Reading a Helical Binder's Contacts with a DUF600 Family Protein, One Variant at a Time

The target is a DUF600 family protein; the sequence may be one domain of it: MASKLRNLFSRLIPAGLVAIAMSAPASAQVAPQNTGQMDGIAREMVNSGKLDNIDWVEVSAIFGIDADGDVVESYGYAYDRSGIPHAVTFLTDAVEQEVKSYREWLKREHRGDFIKMLFQFNRETRRFNADFEYDNPLRWQVTPKNLEKITAELRPNLGSR
The starting binder, a 74-residue minibinder and the first template: NEEREEKKQALKLLEIEAEILKSQMVVFVRQLKRIVSKFSDEKEKKRIFRKLDSIREEFEDFLDSIVKEAEKLV

Co-folded model of the target and the binder:
Amino acid sequence: MASKLRNLFSRLIPAGLVAIAMSAPASAQVAPQNTGQMDGIAREMVNSGKLDNIDWVEVSAIFGIDADGDVVESYGYAYDRSGIPHAVTFLTDAVEQEVKSYREWLKREHRGDFIKMLFQFNRETRRFNADFEYDNPLRWQVTPKNLEKITAELRPNLGSR
Amino acid sequence: NEEREEKKQALKLLEIEAEILKSQMVVFVRQLKRIVSKFSDEKEKKRIFRKLDSIREEFEDFLDSIVKEAEKLV
């Protein structure tokens, strides 16, 4: 049922289509230390107000990018101090601008051609992680069949433990 | 209790799907603003932009209310 509602909106947003290869490089191994731009993304996610009523410790956010470089999809989870996930989205103009700026920086490093980004942040340790998908528009998609697995898979591990 | 776990899973799915729909509405409004931005009347453009932002906010509130109603069923 819920996927049919998303399909209702998809005709107004260009549907990404064909995924060719699934071998996305792990950004953590080559993560350039552009902490200023990643901090900018996290700052604007907080400034969006979407986290104001959650006692969150960590967040995971997926950003989908279209062929023009625009952010056309966002969703994710904020994990509170008890570890409970709260569904959120952060797609404001300011967040989009920070994601596009980071992607433009990565293009200068030949790594900005991704179609999806998983961005993660821990507010207590100030640690970031970004993971990139270049080919599969279905990566990190939440479905009825994968709901528990994807919620756990998206959980950051950016604590000091 | 399998019935309770099925309701909890359905609620969790509704919660994330609602957030995805909010994201799609943001994109939709942005696309409409790009079209409207080609008009020359700056005063009317601002008025239309405010209406588009208001509709997006109302849609987000509607989805939040649907989730809250569904929470009562669990």
């Amino acid at each position: 049922m819920a996927s049919k509602l998303r399909n209702l909106f998809s005709r107004l947003i260009p549907a990404g289509l064909v995924a060719i290869a699934m071998s996305a490089p792990a950004s953590a191994q080559v993560a350039p230390q552009n902490t200023g731009q990643m901090d900018g993304i996290a700052r604007e996610m907080v400034n969006s107000g979407k986290l104001d009523n959650i006692d969150w410790v960590e967040v995971s956010a997926i950003f989908g990018i279209d062929a023009d470089g625009d952010v056309v999809e966002s969703y994710g989870y904020a994990y509170d101090r008890s570890g409970i996930p709260h569904a959120v989205t952060f797609l404001t103009d300011a967040v989009e601008q920070e994601v596009k700026s980071y992607r433009e920086w990565l293009k200068r490093e030949h790594r900005g051609d991704f179609i999806k980004m998983l961005f993660q942040f821990n507010r207590e340790t100030r640690r970031f992680n970004a993971d990139f998908e270049y080919d599969n528009p279905l990566r990190w998609q939440v479905t009825p069949k994968n709901l528990e697995k994807i919620t756990a898979e998206l959980r950051p591990n950016l604590g000091s433990r | 209790n399998e019935e309770r776990e099925e309701k909890k899973q359905a609620l969790k799915l509704l919660e994330i799907e609602a957030e995805i729909l909010k994201s799609q509405m943001v994109v939709f409004v942005r696309q409409l603003k790009r079209i409207v931005s080609k008009f020359s009347d700056e005063k009317e453009k601002k008025r239309i932009f405010r209406k588009l932002d208001s509709i997006r906010e109302e849609f987000e509130d509607f989805l939040d209310s649907i989730v809250k109603e569904a929470e009562k069923l669990v």
Every structure and every effect on binding described here is computed by a structure prediction model, and none is measured.

1. Relative to the template, would L21A + R30F be expected to raise or lower binding to the target? Lower it, most likely, and by a large margin. Both residues sit on helix 1 of the binder. In the template, Leu21 packs against the target's Arg6 and Phe9, while Arg30 packs on the target's Glu96 and forms a salt bridge with it. The variant gives no pose reliable enough to show new contacts. Phe30 has no charge to offer Glu96, which may be part of the loss, but Ala21 also gives up bulk, and the two are not separated. The template stays as it is.

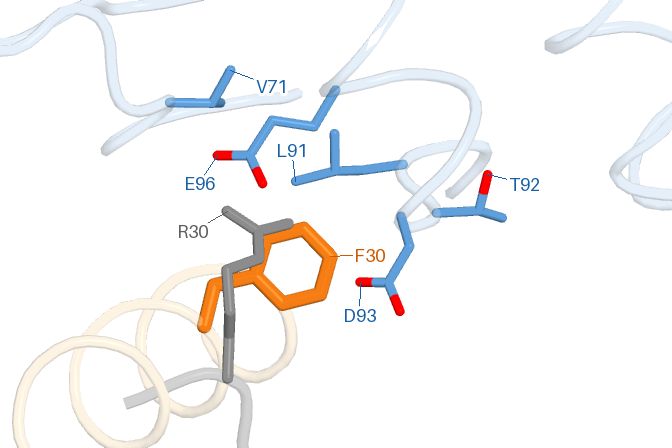
Close-up of R30F, with the old side chain in gray, the new one in orange and the target's residues, among them Asp93 and Glu96, in blue. Throughout, dashed lines are the polar contacts of just the one model drawn; the text counts only contacts that most of the models share.

2. With the Q9K + Q24D variant, does the binder become less sticky toward the target? No, it is predicted to be about equally sticky. Both positions are on helix 1. Gln9 hydrogen-bonds to the target's Glu148 and rests against it; Lys9 makes only loose contact with the target's Leu147 and Glu148. Gln24 packs on the target's Phe9 and Ile13, and Asp24 holds no lasting contact. That these contacts can go at so little cost suggests they contribute little here. The template is kept.

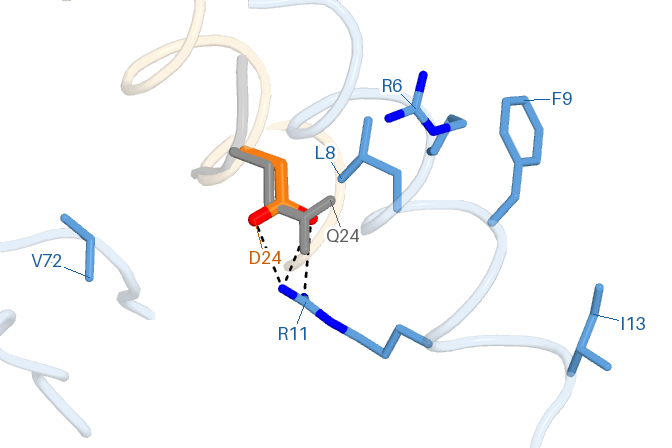
Close-up of Q24D, with the target's Phe9, Ile13 and Val72 among the residues drawn.

3. What is I16F + F28W likely to do to binding? Likely diminish it, and severely, by prediction. Ile16, on helix 1, sits in a nonpolar patch of the target formed by Tyr75, Tyr77, Ala87 and Val142. Phe28, further along the same helix, packs on the target's Leu12. Both replacements are larger and still largely nonpolar, so the patch loses no greasy character on paper. With no dependable pose for the variant, the contacts do not explain the loss or say which replacement causes it. The template is unchanged.

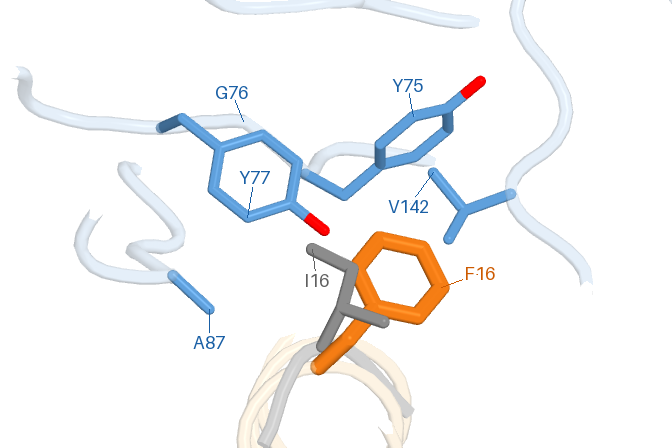
Close-up of I16F, with the target's Tyr75, Gly76, Tyr77, Ala87 and Val142.

4. Would I20K + S23A strengthen how the binder grips the target? Yes, it is predicted to strengthen binding, by a clear step. On helix 1, Ile20 packs on the target's Tyr75; Lys20 keeps that contact and adds a hydrogen bond to the backbone of the target's Val142. Ser23 hydrogen-bonds to the backbone of the target's Ser74; Ala23 gives up that bond but packs on both Ser74 and Leu91. The pose also shifts, so that Gln24 now bonds to the backbone of the target's Val72 and Arg30 also packs on the target's Asp70. A small nonpolar residue beside Leu91 plausibly helps, though the pair is not separated. Both replacements carry forward, and this variant is the new template.

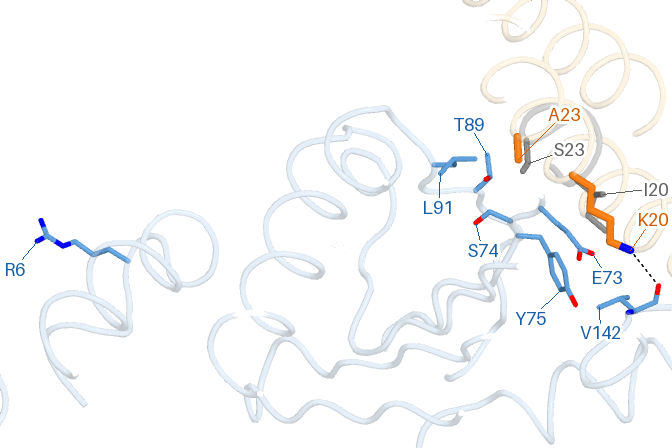
Close-up of I20K and S23A, with the target's Ser74, Tyr75, Leu91 and Val142 among the residues drawn.

5. Does Q9D + L13E hurt or help the binder's binding to the target? It hurts, and the predicted loss is large. Both residues lie near the start of helix 1. Gln9 hydrogen-bonds to the target's Glu148 and packs on it, and Leu13 packs on the target's Pro144. The model finds no trustworthy placement for the variant. Both replacements bring negative charge, Asp9 toward an acidic target residue and Glu13 toward a nonpolar one, and this is a likely reason for the loss, with the shares unknown. The template stands.

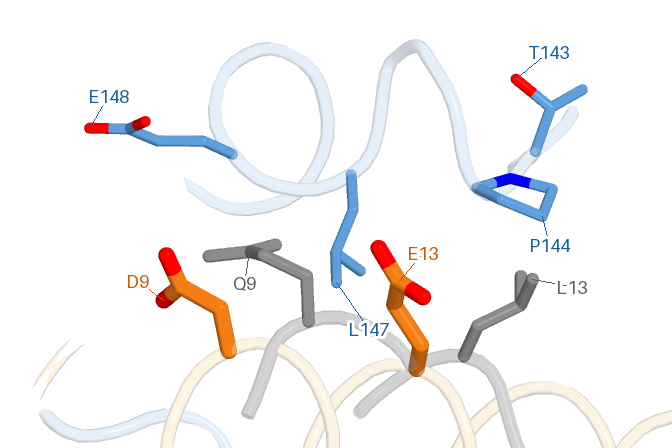
Close-up of Q9D and L13E, with the target's Thr143, Pro144, Leu147 and Glu148.

6. What does L13A + E15D do to the interaction with the target? It loosens the interaction, again by a large predicted margin. Leu13 is the helix 1 residue that packs on the target's Pro144; Glu15, close by, only grazes the target's Ala87. No reliable pose emerges for the variant. Ala13 has much less nonpolar surface to set against Pro144, which probably matters more than trimming a side chain with so little contact, but the pair is tested only together. The template is retained.

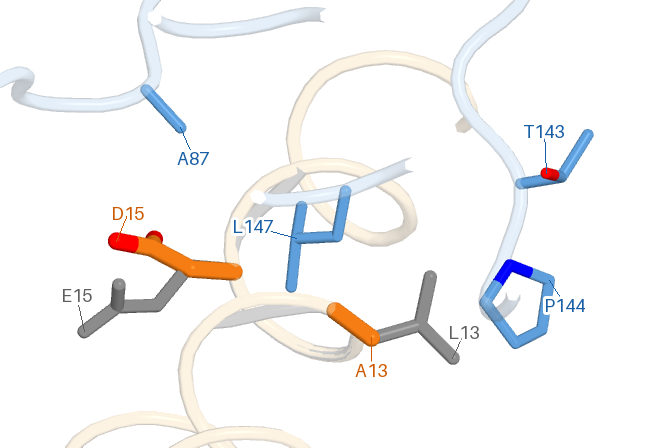
Close-up of L13A and E15D, the variant laid onto the earlier design's pose, with the target's Ala87, Pro144 and Leu147 among the residues drawn.

7. Would I16L + Q24D be expected to raise or lower binding? Neither; it would likely leave binding about where it is. Leu16 packs on the same four target residues as Ile16: Tyr75, Tyr77, Ala87 and Val142. Asp24 touches the target's Val72 only lightly, where Gln24 hydrogen-bonds to its backbone. Elsewhere, Ala23 picks up the target's Thr89, and Lys20 loses its bond to the backbone of Val142. Leucine and isoleucine are equally greasy and alike in size, which probably explains why the swap at 16 is tolerated. The template does not change.

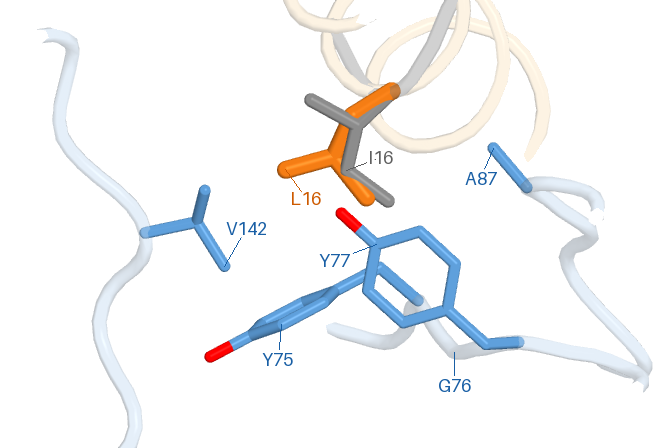
Close-up of I16L, with the target's Tyr75, Tyr77, Ala87 and Val142 among the residues drawn.

8. With the E19Q + E60K variant, does the binder become less sticky? Yes, much less sticky, according to the prediction. Glu19, on helix 1, packs on the target's Ala87 and Val88 and hydrogen-bonds to the backbone of Thr89. Glu60, on helix 2, forms a salt bridge with the target's Lys50. The variant yields no pose worth reading in detail. Lys60 would set positive charge against positive charge at Lys50, a plausible cost, but Gln19 changes a well-connected position too, and nothing here divides the blame. The template holds.

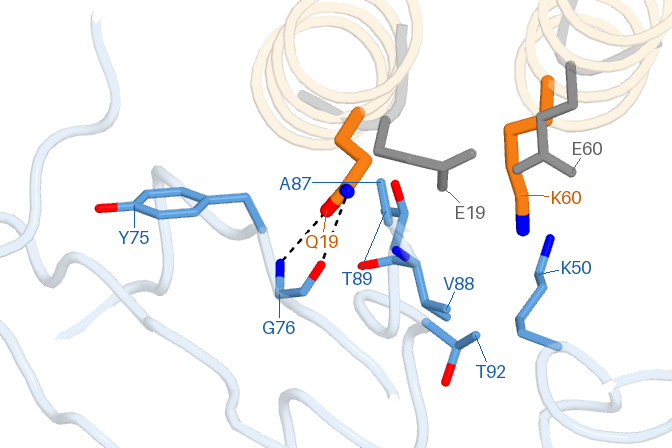
Close-up of E19Q and E60K, with the target's Lys50, Ala87, Val88 and Thr89 among the residues drawn.

9. What is L13Y + Q31D likely to do to binding? Likely enhance it, by a clear predicted step. Leu13 packs on the target's Pro144 alone, while Tyr13 reaches Val142, Thr143 and Pro144. Residue 31, also on helix 1, has no steady target contact as either Gln or Asp. Gln9 trades its contacts with the target's Glu148 for a hydrogen bond to the backbone of Pro144, and Lys20 loses its bond to the backbone of Val142. The larger aromatic surface of Tyr13 is the likelier source of the gain, though Q31D is not ruled out. Both replacements are kept, and this variant becomes the template.

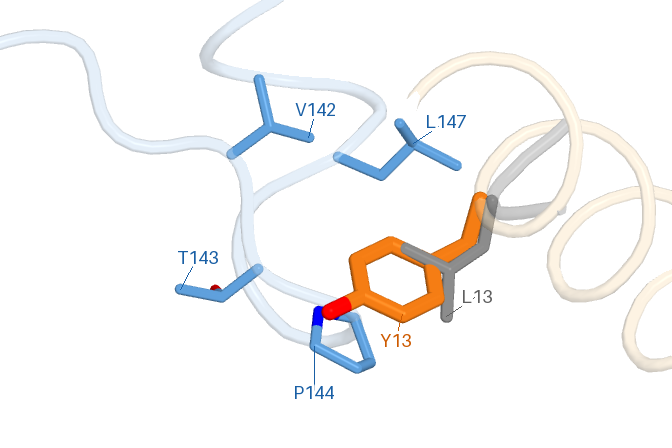
Close-up of L13Y, with the target's Val142, Thr143, Pro144 and Leu147.

10. Would Q9N + E19R strengthen how the binder grips the target? No, it is predicted to weaken the grip greatly. Gln9 now hydrogen-bonds to the backbone of the target's Pro144, and Asn9 is a shorter version of the same chemistry. Glu19 still packs on the target's Ala87 and Val88 and bonds to the backbone of Thr89; Arg19 reverses its charge and is bulkier. Reversing the charge looks the more drastic of the two, but the model gives no firm pose to confirm it. The template stays in place.

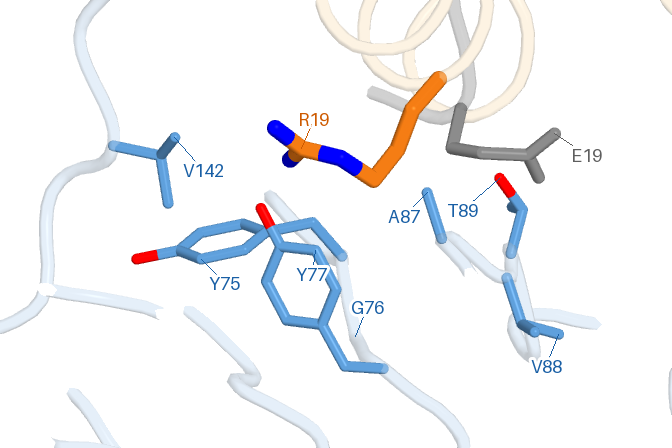
Close-up of E19R, with the target's Ala87, Val88 and Thr89 among the residues drawn.

11. Does E15G + I16D hurt or help binding? It hurts, with a large predicted loss. Ile16 sits among the target's Tyr75, Tyr77, Ala87 and Val142, and Asp16 keeps none of these contacts. Glu15 merely grazes Ala87, and Gly15 touches nothing steadily. The pose shifts, and with it go the hydrogen bond from Gln9 to the backbone of Pro144, the packing of Lys12 on the target's Leu147 and that of Glu19 on Val88. A charged residue suits a nonpolar patch badly, a likely cause, although glycine can also loosen a helix. The template is untouched.

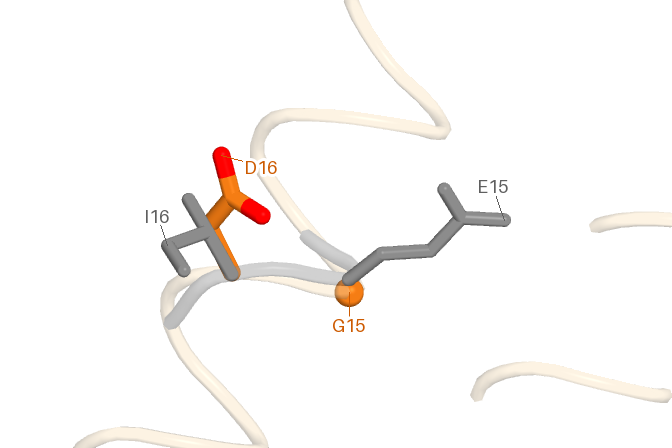
Close-up of E15G and I16D, the old binder laid onto the new pose, with no target residue close enough to be drawn.

12. What does Y13L + K20Y do to the interaction with the target? It loosens the interaction, and the predicted drop is large. Leu13 restores the starting residue at a position where Tyr13 packs on the target's Val142, Thr143 and Pro144. Lys20 packs on the target's Tyr75, and Tyr20 brings a bulky ring to the same spot. Losing aromatic surface at 13 may account for some of the drop. How much Tyr20 adds stays open, because the variant has no pose the model trusts. The template remains.

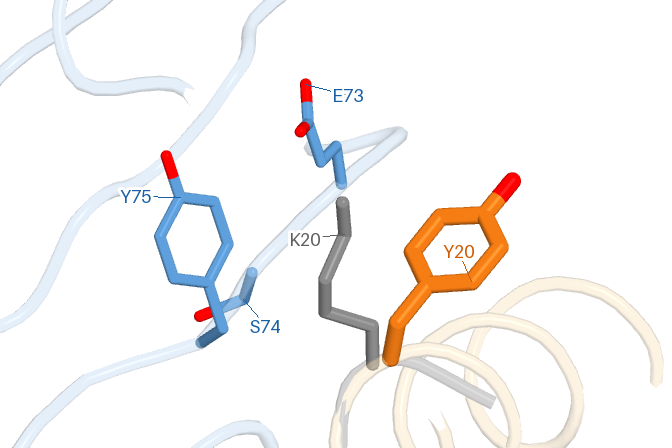
Close-up of K20Y, the variant laid onto the earlier design's pose, with the target's Glu73, Ser74 and Tyr75.

13. Would Q9L + E60Y be expected to raise or lower binding? Neither; binding most likely stays much the same. Leu9 swaps the hydrogen bond to the backbone of the target's Pro144 for packing on Glu148. Residue 60, on helix 2, lies only loosely near the target's Lys50 as either Glu or Tyr. Tyr13 also gains the target's Leu147, and Val26 gains Thr92. The new packing may offset the lost bond. The template is not replaced.

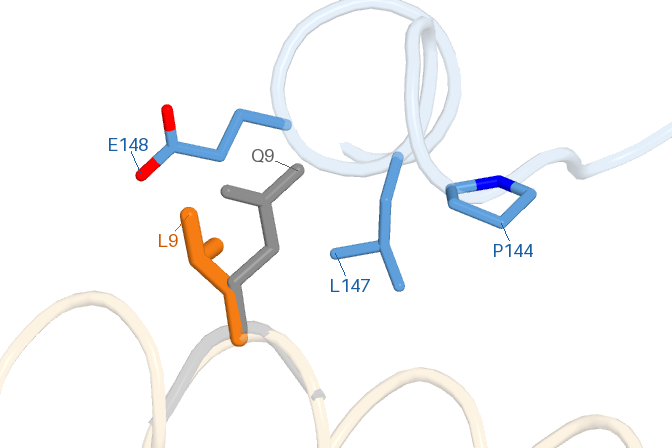
Close-up of Q9L, with the target's Pro144, Leu147 and Glu148.

14. With the E15Q + I16Y variant, does the binder become less sticky? No, it is predicted to be about equally sticky. Tyr16 keeps the target's Tyr75 and Val142 but drops Tyr77 and Ala87. Gln15 grazes Ala87 just as Glu15 does. Gln9 exchanges its bond to the backbone of Pro144 for a hydrogen bond and packing with Glu148, and Tyr13 adds Leu147. Tyr16 still offers a largely nonpolar ring, which may be enough for this patch. The template carries on.

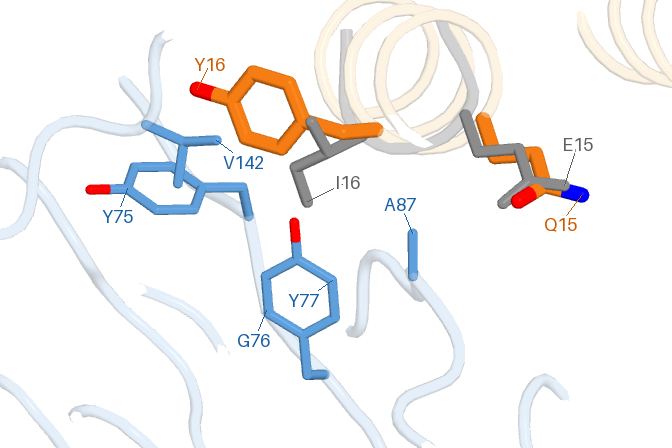
Close-up of E15Q and I16Y, with the target's Tyr75, Tyr77, Ala87 and Val142 among the residues drawn.

15. What is K20I + S37A likely to do to binding? Likely nothing much, by prediction. Ile20, the starting residue, packs on the target's Tyr75 just as Lys20 does. Residue 37, on helix 1, has no steady target contact as either Ser or Ala. It seems that position 20 needs packing on Tyr75 more than it needs a charge. The template is the same as before.

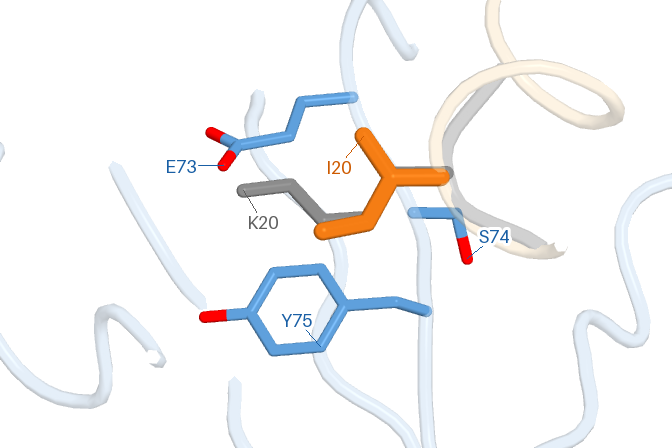
Close-up of K20I, with the target's Glu73, Ser74 and Tyr75.

16. Would V27A + R34E strengthen the grip? No, it is predicted to weaken it, plainly though not drastically. Val27, on helix 1, packs on the target's Val72; Ala27 only brushes Arg11 and Val71. Arg34 forms a salt bridge with the target's Asp70, despite having the like-charged Lys100 nearby, and Glu34 has no steady contact. Ala23 gains Thr89, but Gln9 loses its bond to the backbone of Pro144, and the binder's Asp31 now lies near the like-charged Asp70. Less nonpolar bulk and a lost charge pair both fit the result, and neither is isolated. The template persists.

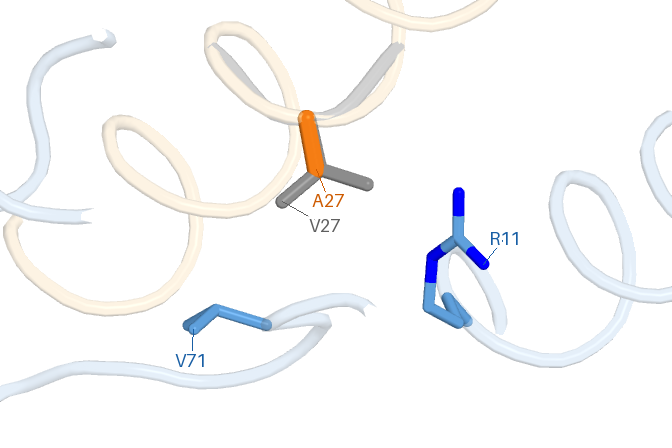
Close-up of V27A, the old binder laid onto the new pose, with the target's Arg11 and Val71.

17. Does Q9K + E19R hurt or help binding? It hurts, and by a large predicted margin. Gln9 bonds to the backbone of the target's Pro144; Glu19 packs on Ala87 and Val88 and bonds to the backbone of Thr89. The variant's pose is too uncertain to show what replaces these contacts. Lys9 costs little in the starting design, so suspicion falls on Arg19 with its reversed charge, though the template has changed since then. That template is kept.

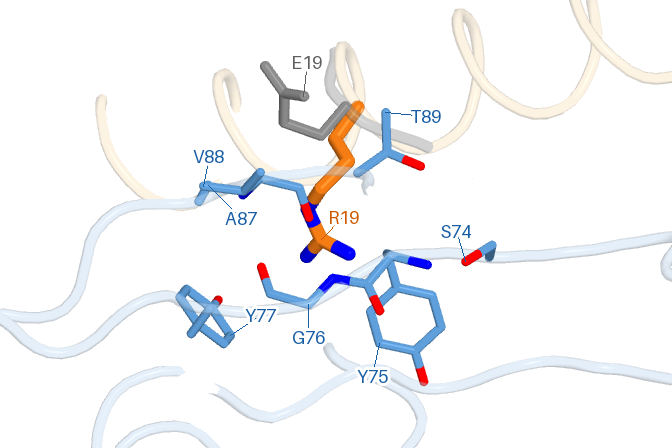
Close-up of E19R, the variant laid onto the earlier design's pose, with the target's Ala87, Val88 and Thr89 among the residues drawn.

18. What does K22R + R30E do to the interaction? It loosens the interaction, with a large predicted loss. Lys22 packs on the target's Thr89, and Arg22 keeps the positive charge. Arg30 packs on the target's Asp70 and Glu96, forms a salt bridge with Glu96 and hydrogen-bonds to the backbone of Val71. Glu30 would set negative charge against two acidic residues, the likelier cause, although the model offers no reliable pose to check. The template stays.

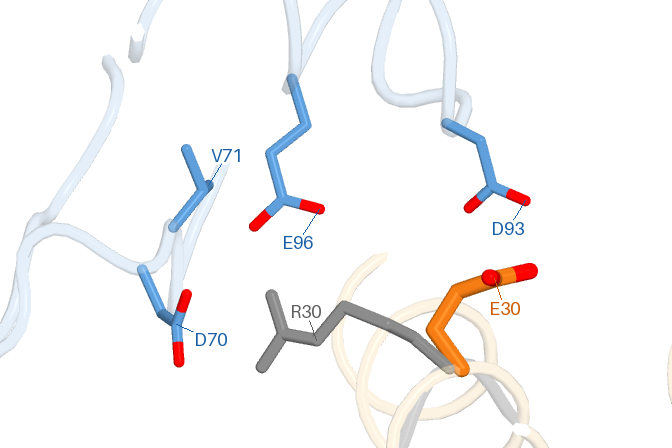
Close-up of R30E, the variant laid onto the earlier design's pose, with the target's Asp70, Val71, Asp93 and Glu96.

The best design overall is therefore the L13Y + Q31D variant, which also carries I20K + S23A. It is predicted to bind far more strongly than the starting design, through a confidently modelled interface: NEEREEKKQALKYLEIEAEKLKAQMVVFVRDLKRIVSKFSDEKEKKRIFRKLDSIREEFEDFLDSIVKEAEKLV

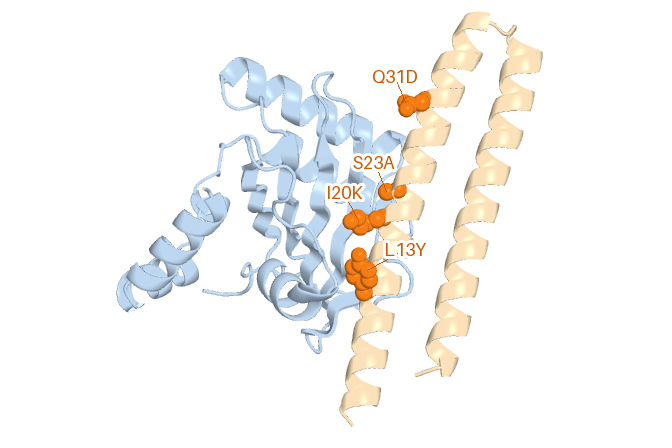
The whole final complex, with the target in pale blue, the binder in pale orange and the side chains that differ from the start as orange spheres.

What does this target want from a binder? The predictions favor one helix that carries nearly all the contacts. Position 13 favors a large aromatic residue against Val142, Thr143 and Pro144; Ala and Glu both come with large losses. Position 16 favors a nonpolar side chain among Tyr75, Tyr77, Ala87 and Val142: Ile, Leu and Tyr all serve, Asp does not, and the poor showing of Phe, paired with F28W, is unexplained. Position 19 favors Glu, since every variant that changes it loses heavily, though always alongside a second replacement. Position 30 favors Arg facing Asp70 and Glu96, and acidic or uncharged replacements there are best avoided. Val27 and Arg34 appear useful as a pair, against Val72 and Asp70.

Other positions are more forgiving. Position 20 accepts Lys or Ile against Tyr75, while Tyr is doubtful. That tolerance hints that Ala23, near Ser74 and Leu91, matters more to the first gain, but no variant tests it alone. Position 9 tolerates Lys or Leu, and its losses always come with a change at 13 or 19. Because every variant pairs two replacements, these lessons are leanings, and testing single replacements would sharpen them.